The target is a hemerythrin-like domain-containing protein from an unclassified Mesorhizobium.

Target sequence: MARIGTGYGGDTERLASAPGDPLILLRTVHAAKLALCDRLEAIADGLPADVSGSECEAVARAVVPLLENAHRFEESVVFPLCERLYPGSLAVAGSLERLAGEHREDASYGEEVAEALLQVGEARPMPGAEALGFMLRGFFGSLRRHIAFEQDFVAMIAETARLGGR

Starting nanobody, numbered sequentially along the chain: QVQLVESGGGLVQAGGSLRLSCAASGSIFSTSSLGWYRQAPGKQRELVAAIFRGGHTNYADSVKGRFTISRDNAKNTVYLQMNSLKPGDTAVYYCNLFVTLGGETYSYWGQGTQVTVSS

Here is the predicted structure of the unmutated complex.
Amino acid sequence: MARIGTGYGGDTERLASAPGDPLILLRTVHAAKLALCDRLEAIADGLPADVSGSECEAVARAVVPLLENAHRFEESVVFPLCERLYPGSLAVAGSLERLAGEHREDASYGEEVAEALLQVGEARPMPGAEALGFMLRGFFGSLRRHIAFEQDFVAMIAETARLGGR
Amino acid sequence: QVQLVESGGGLVQAGGSLRLSCAASGSIFSTSSLGWYRQAPGKQRELVAAIFRGGHTNYADSVKGRFTISRDNAKNTVYLQMNSLKPGDTAVYYCNLFVTLGGETYSYWGQGTQVTVSS
């Protein structure tokens, strides 16, 4: 099992005894990203008054490593698989390029989100909570849309390859 | 102290465009987030566009696709390009500079500029 950081918290007991199906692993990776989105949404919903500093710190420290590990797996394992199933396809190459571009944008946005969450103070009601909420909702909204597109695209590729006898 | 001065408001027909500017004094502009809020008569003030320190933006659904926020750190200025204006966009528009330093959040507001969209 590849150690790609797809679960909540650290996982020191994962071990690769045999490679997993990349599409099964991708489902695990997407589930971890969506769970992160749920935590971010809960923080945003609790603003301005019902905000846990320890939860903000925990989420802040998880965002960047989780995205980095996920993007590495997706781009080094999943995307090449899609290309091998449809070599020379401009449509597949174009979609993969768009997805990789979205990875870079989400990673950059996630760094700013993590920084903002680490700076949440103790004052209540929290000053600037409306702007923080706007940032958080923009980030998890974009990430959810990205995941939905990636899931649909990869599912279509896998189904089409199955039907075509690849 | 940070002072914010908005400009560019006025009267425009529906379907028209306006560009708001907000010039900031002081040295914290480039490390701050900027937002445009609006308040229509009888309504609460709402955040309609924001640009964060890293350049990422978000918009309220009611203006998405029509409004574009941008910043010029060299001029200490944030802009709001408003296209395809509707009568429902009529409001006083406020510039907001927002920064968190040492766990404390500081927020500065301009005086506001009136935007009126006639049908």

None of these binders has been made or tested, and all structures and effects on binding are predictions.

We begin by changing the binder's His56 to Leu in CDR2 and Gly103 to Arg in CDR3, which is predicted to weaken binding greatly. His56 lies against the target's Ser108 and Tyr109, hydrogen-bonding to the serine and the tyrosine's backbone, while Gly103 only grazes the surface. The mutant cannot be placed reliably. Leucine's lack of polar groups may matter, but we cannot separate the two mutations. The starting design remains our baseline.

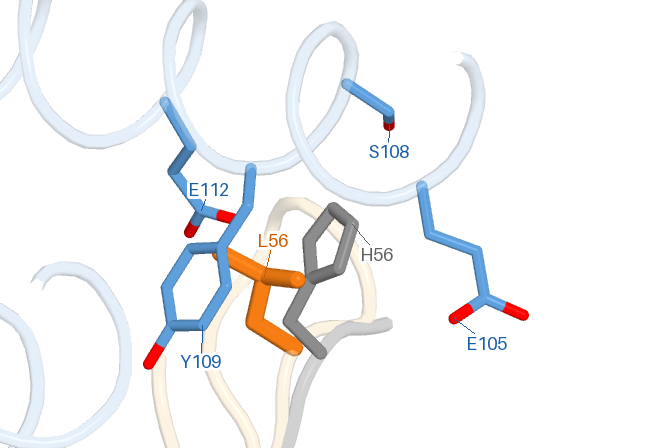
His56 to Leu is overlaid on the baseline pose, with the old side chain gray, the new one orange, and target residues including Ser108 and Tyr109 blue. Dashes in these pictures mark polar contacts in a single prediction; the text follows the consensus of the predictions, so the two can differ.

Next we take Arg53 to Asn, Tyr59 to Lys and Phe98 to His, and predicted affinity falls sharply. In CDR2, Arg53 forms a salt bridge with target Glu115, and Tyr59 hardly reaches the target. In CDR3, Phe98 rests on target Gly128 and Ala131. No dependable complex emerges, perhaps because we remove a charge pair and make a nonpolar contact more polar.

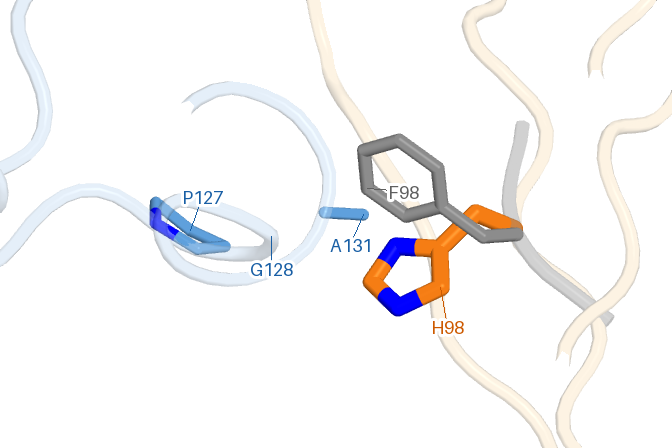
Phe98 to His is overlaid on the baseline pose beside target Gly128 and Ala131.

Suppose we change Arg53 to Ile, Thr100 to Asn and Gly103 to Glu. The calculation strongly disfavors this mutant and leaves its position uncertain. Isoleucine cannot keep the salt bridge to target Glu115, a plausible cost, although we also alter Thr100 where it meets target Gln119 and add a negative charge near an acidic surface.

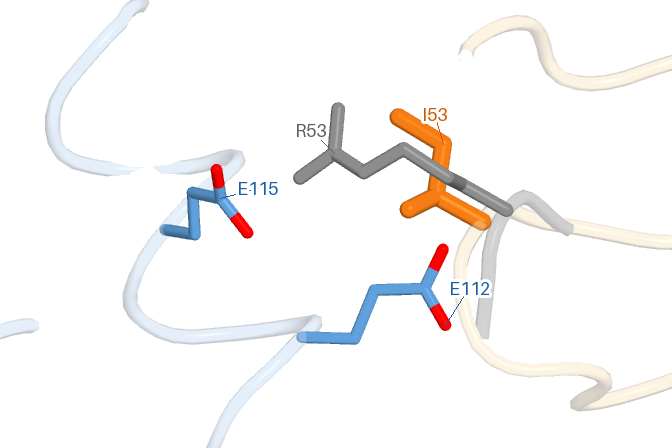
Arg53 to Ile is overlaid on the baseline pose beside target Glu112 and Glu115.

With Asn58 to Ala and Thr100 to Arg, we get a large predicted loss. Asn58, in CDR2, touches target Phe134 and hydrogen-bonds to its backbone, which an alanine side chain cannot do. Without a trustworthy model, we cannot see what the arginine does near target Gln119.

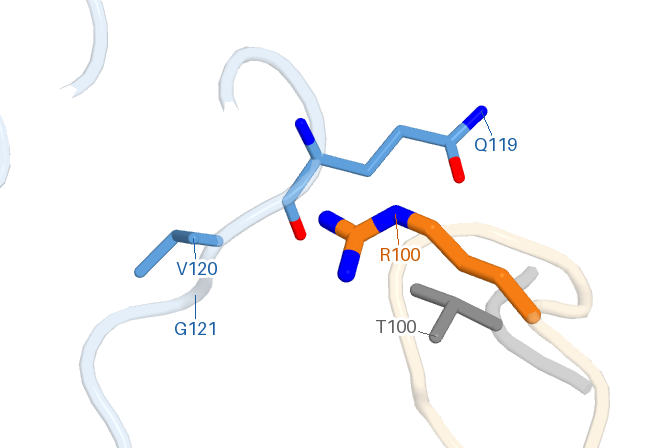
Thr100 to Arg is overlaid on the baseline pose near target Gln119 and Val120.

Now we pair Thr100 to Arg with Leu101 to Pro, and predicted affinity rises sharply. Arg100 keeps the threonine's contact with target Gln119. Leu101 has no consistent partner, but Pro101 settles against target Ala131, Leu132 and Met135. The binder's Gly102 also gains a backbone hydrogen bond with target Gly128, while His56 loses its packing against target Ser108. Proline may both shape the loop and cover a hydrophobic patch, though it is not tested alone. We carry both mutations forward.

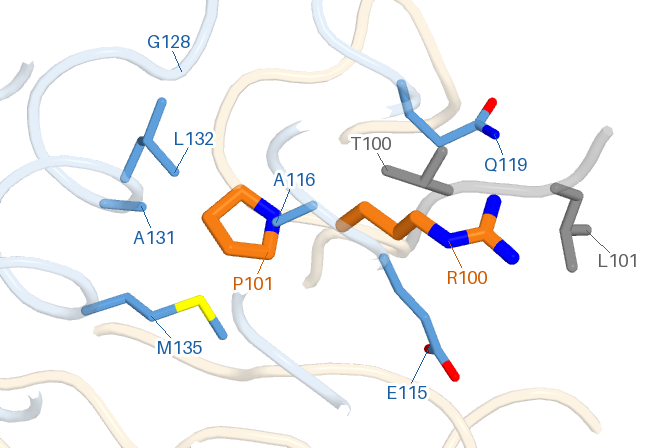
Leu101 to Pro and Thr100 to Arg appear near target Gln119, Ala131, Leu132 and Met135, with the old binder overlaid on the new pose.

From here, Tyr59 to Trp with Thr105 to Arg is expected to help. The contacts do not tell us why: either ring at position 59 just brushes target Phe134, and neither residue at CDR3 position 105 has a lasting partner. This mutant becomes the baseline.

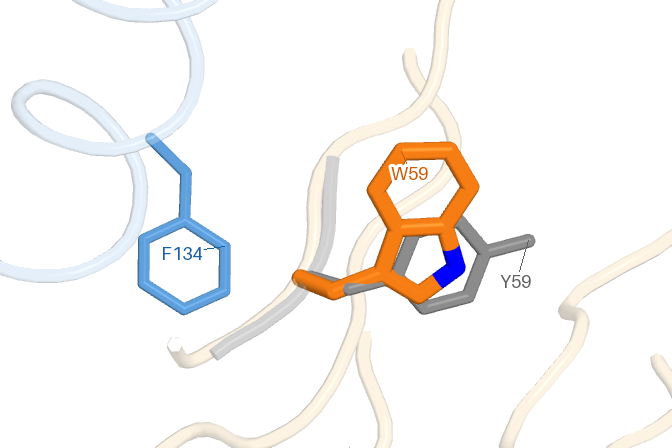
Tyr59 to Trp is shown beside target Phe134.

What about His56 to Tyr, Asn58 to Ala and Pro101 to Leu? Together they are expected to hurt badly, and no reliable pose is found. We disturb the histidine's contact with target Tyr109, the asparagine's hydrogen bond to target Phe134 and the proline's hydrophobic seat, so any of them could be responsible.

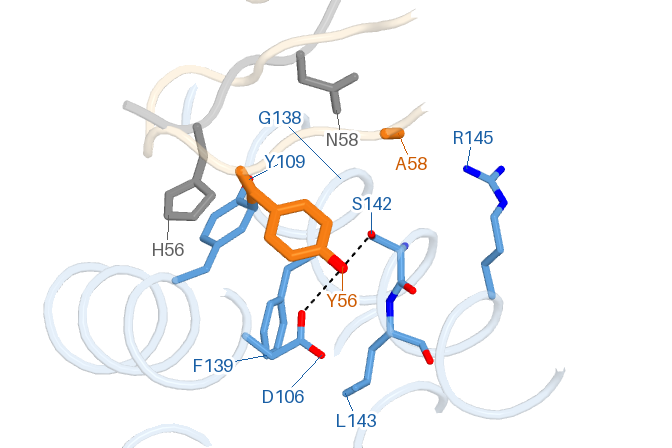
His56 to Tyr and Asn58 to Ala are shown with target Asp106, Tyr109, Gly138 and Ser142.

Within CDR3, we change Pro101 to Tyr, Gly102 to Ser and Gly103 to Ile, for a steep predicted loss. In the baseline, Pro101 fits among target Ala116, Ala131, Leu132 and Met135, Gly102 bonds to target Gly128, and Gly103 skims target Pro127. The mutant's placement is uncertain, but three larger residues may not allow the same turn.

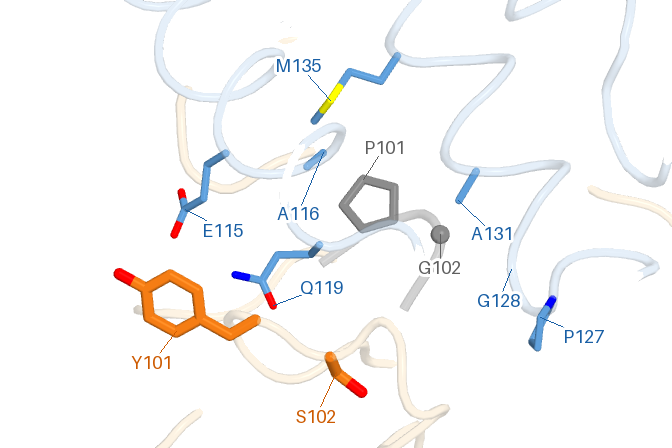
Pro101 to Tyr and Gly102 to Ser are overlaid on the baseline pose near target Ala116, Gly128 and Met135.

Changing Phe98 to Leu and Val99 to Pro leaves predicted affinity essentially unchanged. Leucine keeps the contact with target Ala131, and proline reaches target Gly128, where valine has no steady contact. Elsewhere, gains such as a hydrogen bond from Ser33 in CDR1 to target Glu112 may be offset by losses such as the bond from the binder's Gly54 to that glutamate. The baseline stays.

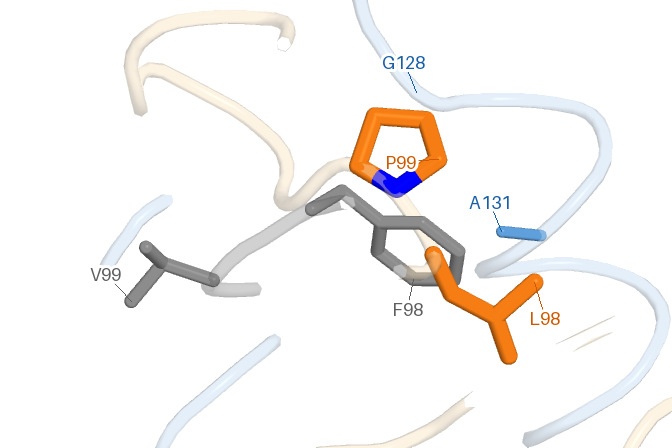
Phe98 to Leu and Val99 to Pro are shown with target Gly128 and Ala131.

We then combine Gly55 to Asp with Phe98 to Leu and Val99 to Pro, and this is predicted to strengthen binding. The binder shifts, with Leu98 still on target Ala131 and Pro99 meeting both Gly128 and Ala131. Ser33 again bonds to target Glu112, and Phe52 in CDR2 gains contact with target Tyr109 and Glu112. Only Asp55 distinguishes this mutant from the previous one, yet like the glycine it has no stable target contact, so its effect may be indirect. All three mutations enter the baseline.

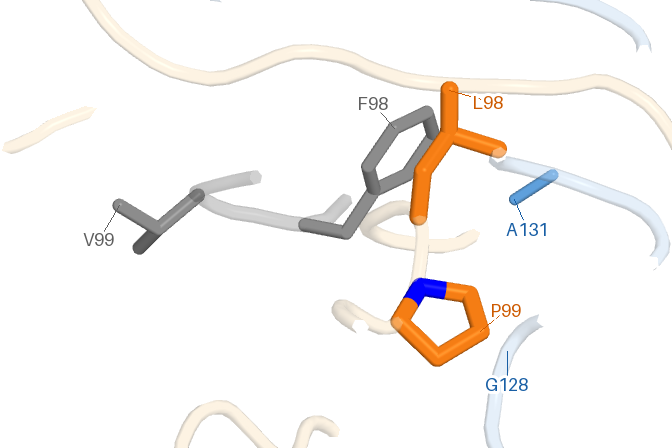
Phe98 to Leu and Val99 to Pro appear by target Gly128 and Ala131, with the old binder overlaid on the new pose.

Take Ser33 to Arg and Arg53 to Asn: predicted affinity drops a long way. Ser33 and the backbone of Arg53 both hydrogen-bond to target Glu112, and the arginine pairs with target Glu115. In the mutant, the binder moves and neither replacement holds a contact. An arginine at 33 apparently cannot stand in for the one at 53.

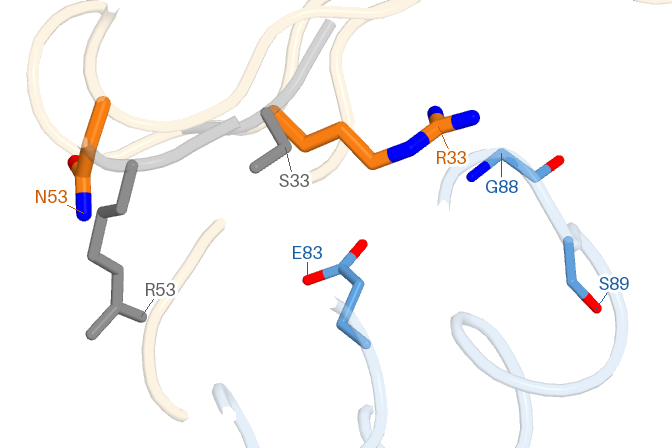
Arg53 to Asn and Ser33 to Arg appear with target Glu83, Gly88 and Ser89, with the old binder overlaid on the new pose.

Our next mutant carries Gly54 to Phe, Pro101 to Ser and Gly102 to Glu, and it is heavily disfavored by the calculation. In the current baseline, Pro101 lies against target Ala116, Gln119, Val120 and Met126, and Gly102 shares a backbone hydrogen bond with Gln119. Serine retains only Gln119. Phe54 now leans on target Ser108, and Glu102 bonds to the target backbone at Glu122 and Ala123, but these additions seem not to repay the packing lost at binder positions 52, 53 and 101.

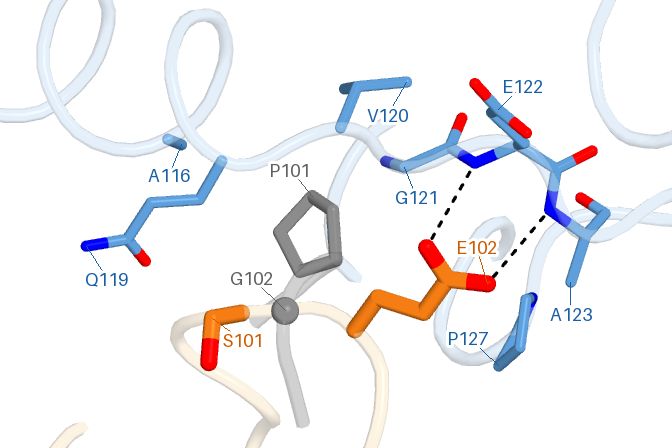
Pro101 to Ser and Gly102 to Glu are shown with target Ala116, Gln119, Glu122 and Ala123.

Ser33 to Arg, Arg53 to Glu and Leu98 to Ile bring a large predicted loss. There is no credible pose to inspect, but glutamate at 53 would probably be repelled by target Glu112 and Glu115. We also replace the serine that bonds to Glu112 and reshape the side chain on target Ala131.

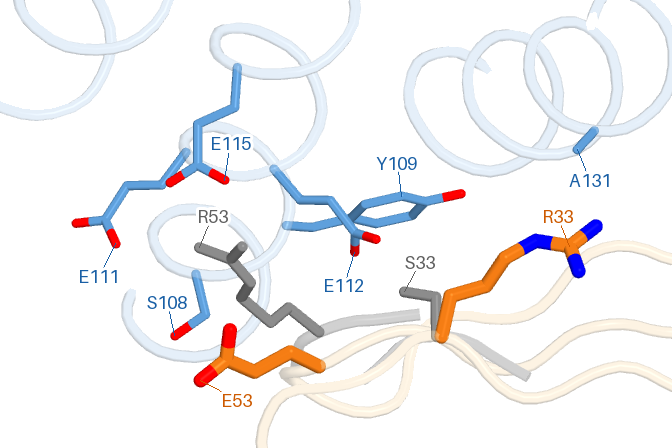
Arg53 to Glu and Ser33 to Arg are overlaid on the baseline pose near target Glu112 and Glu115.

When we change Ser33 to Ala, Asn58 to Tyr and Arg100 to His, binding is predicted to weaken markedly. Arg100 by now forms salt bridges with target Glu112 and Glu115 and a hydrogen bond with Gln119, which a shorter, mostly neutral histidine is unlikely to match. The hydrogen bonds from Ser33 and Asn58 are also at risk, though the mutant's pose is unresolved.

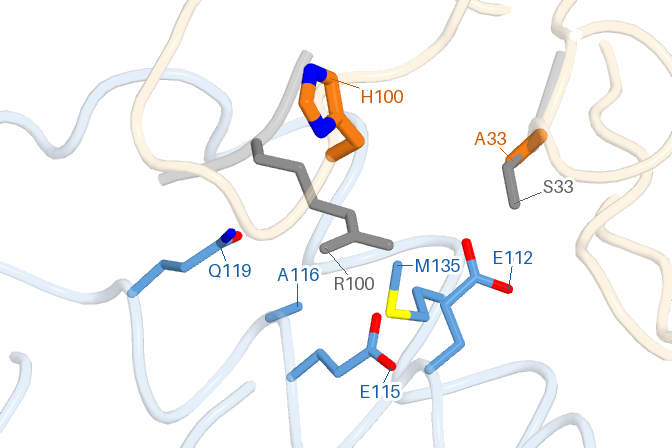
Arg100 to His and Ser33 to Ala are overlaid on the baseline pose near target Glu112, Glu115 and Gln119.

Consider Phe52 to Arg with Pro101 to Ile, a pair expected to hurt considerably. Phe52 sits among target Tyr109, Glu112, Phe134 and Met135, a largely nonpolar setting that probably suits a ring better than a charge. Isoleucine is hydrophobic but lacks proline's backbone constraint. The calculation settles on no convincing arrangement.

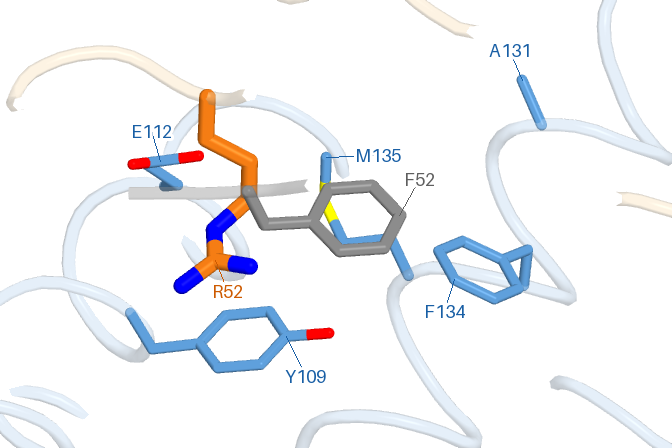
Phe52 to Arg is shown among target Tyr109, Glu112, Phe134 and Met135.

For Asn58 to Trp and Arg100 to Ala, predicted affinity falls steeply, and the binder cannot be positioned with confidence. Alanine gives up the salt bridges to the target's glutamates, and tryptophan may be too bulky where asparagine approaches target Phe134 and Gly138.

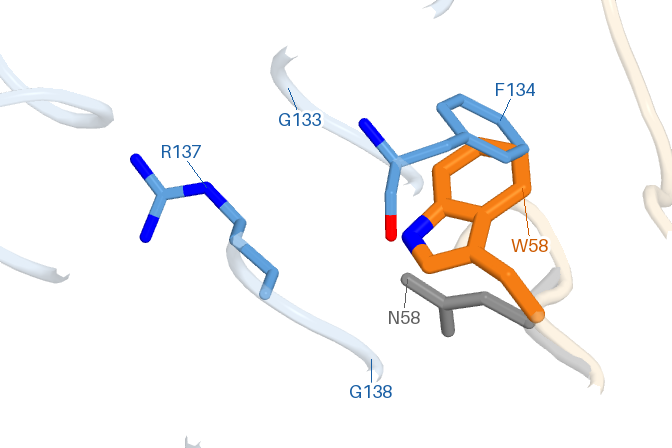
Asn58 to Trp is overlaid on the baseline pose beside target Phe134 and Gly138.

Now we try Ala50 to Val and Pro101 to His, and the predicted loss is large. In CDR2, valine turns a glancing contact with target Phe134 into a fuller one. His101 keeps target Ala116 but trades Gln119, Val120 and Met126 for Ala131, Leu132 and a hydrogen bond to the Gly128 backbone. Meanwhile, the binder's His56 loses a hydrogen bond to target Asp106. With contacts both gained and lost, the size of the drop is not clearly explained.

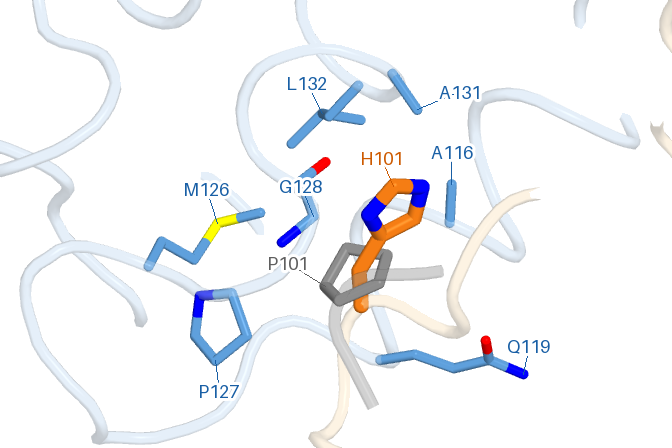
Pro101 to His is shown with target Ala116, Met126, Gly128, Ala131 and Leu132.

Changing Asn58 to Phe and Gly102 to Ser is strongly disfavored by the calculation. Their baseline hydrogen bonds to the backbones of target Phe134 and Gln119 disappear as the binder adopts another pose. Phe58 lands on target Ala91, Val92, Phe153 and Met156, and Ser102 makes only faint contact, suggesting that the original site accommodates this pair poorly.

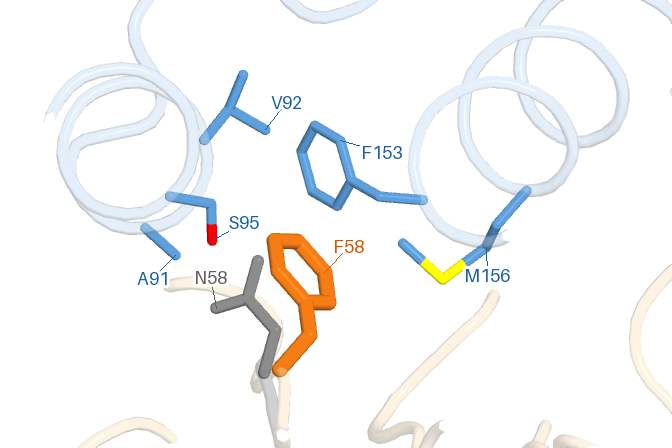
Asn58 to Phe appears by target Ala91, Val92, Phe153 and Met156, with the old binder overlaid on the new pose.

Our best design therefore carries Gly55 to Asp, Tyr59 to Trp, Phe98 to Leu, Val99 to Pro, Thr100 to Arg, Leu101 to Pro and Thr105 to Arg. It shows a large predicted gain over the start, with a confidently modelled interface.

Its sequence is: QVQLVESGGGLVQAGGSLRLSCAASGSIFSTSSLGWYRQAPGKQRELVAAIFRGDHTNWADSVKGRFTISRDNAKNTVYLQMNSLKPGDTAVYYCNLLPRPGGERYSYWGQGTQVTVSS

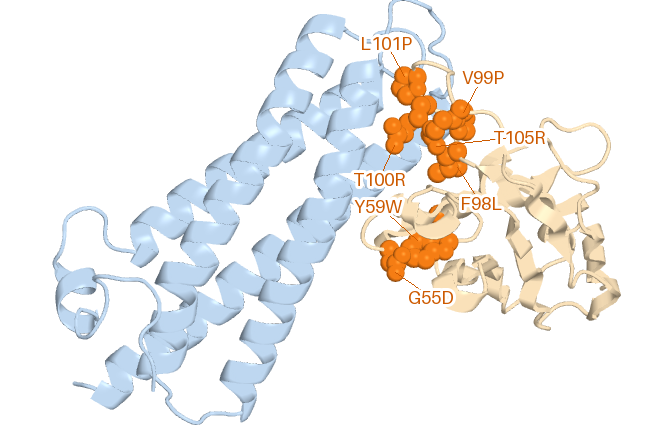
The final complex shows the target in pale blue and the binder in pale orange, with side chains that differ from the start as orange spheres.

So what does this target want? Our mutations come in groups, so the preferences at single positions are inferences. Facing the target's Glu112 and Glu115, the predictions favor arginines at binder positions 53 and 100, with a small hydrogen-bonding serine at 33. They favor an aromatic ring at 52, against target Tyr109, Phe134 and Met135, flanked by polar His56 and Asn58. Framework Leu47, which is never varied, adds contact with target Glu130 and Phe134.

In CDR3, the predictions favor a compact nonpolar surface: Leu98 and Pro99 by target Ala131, Pro101 against target Ala116, Val120 and Met126, and a glycine at 102 whose backbone bonds to target Gln119. They disfavor combinations that remove either interface arginine, put nonpolar or bulky residues at 56 or 58, or replace the proline and glycine at 101 and 102, even when the replacements find new contacts.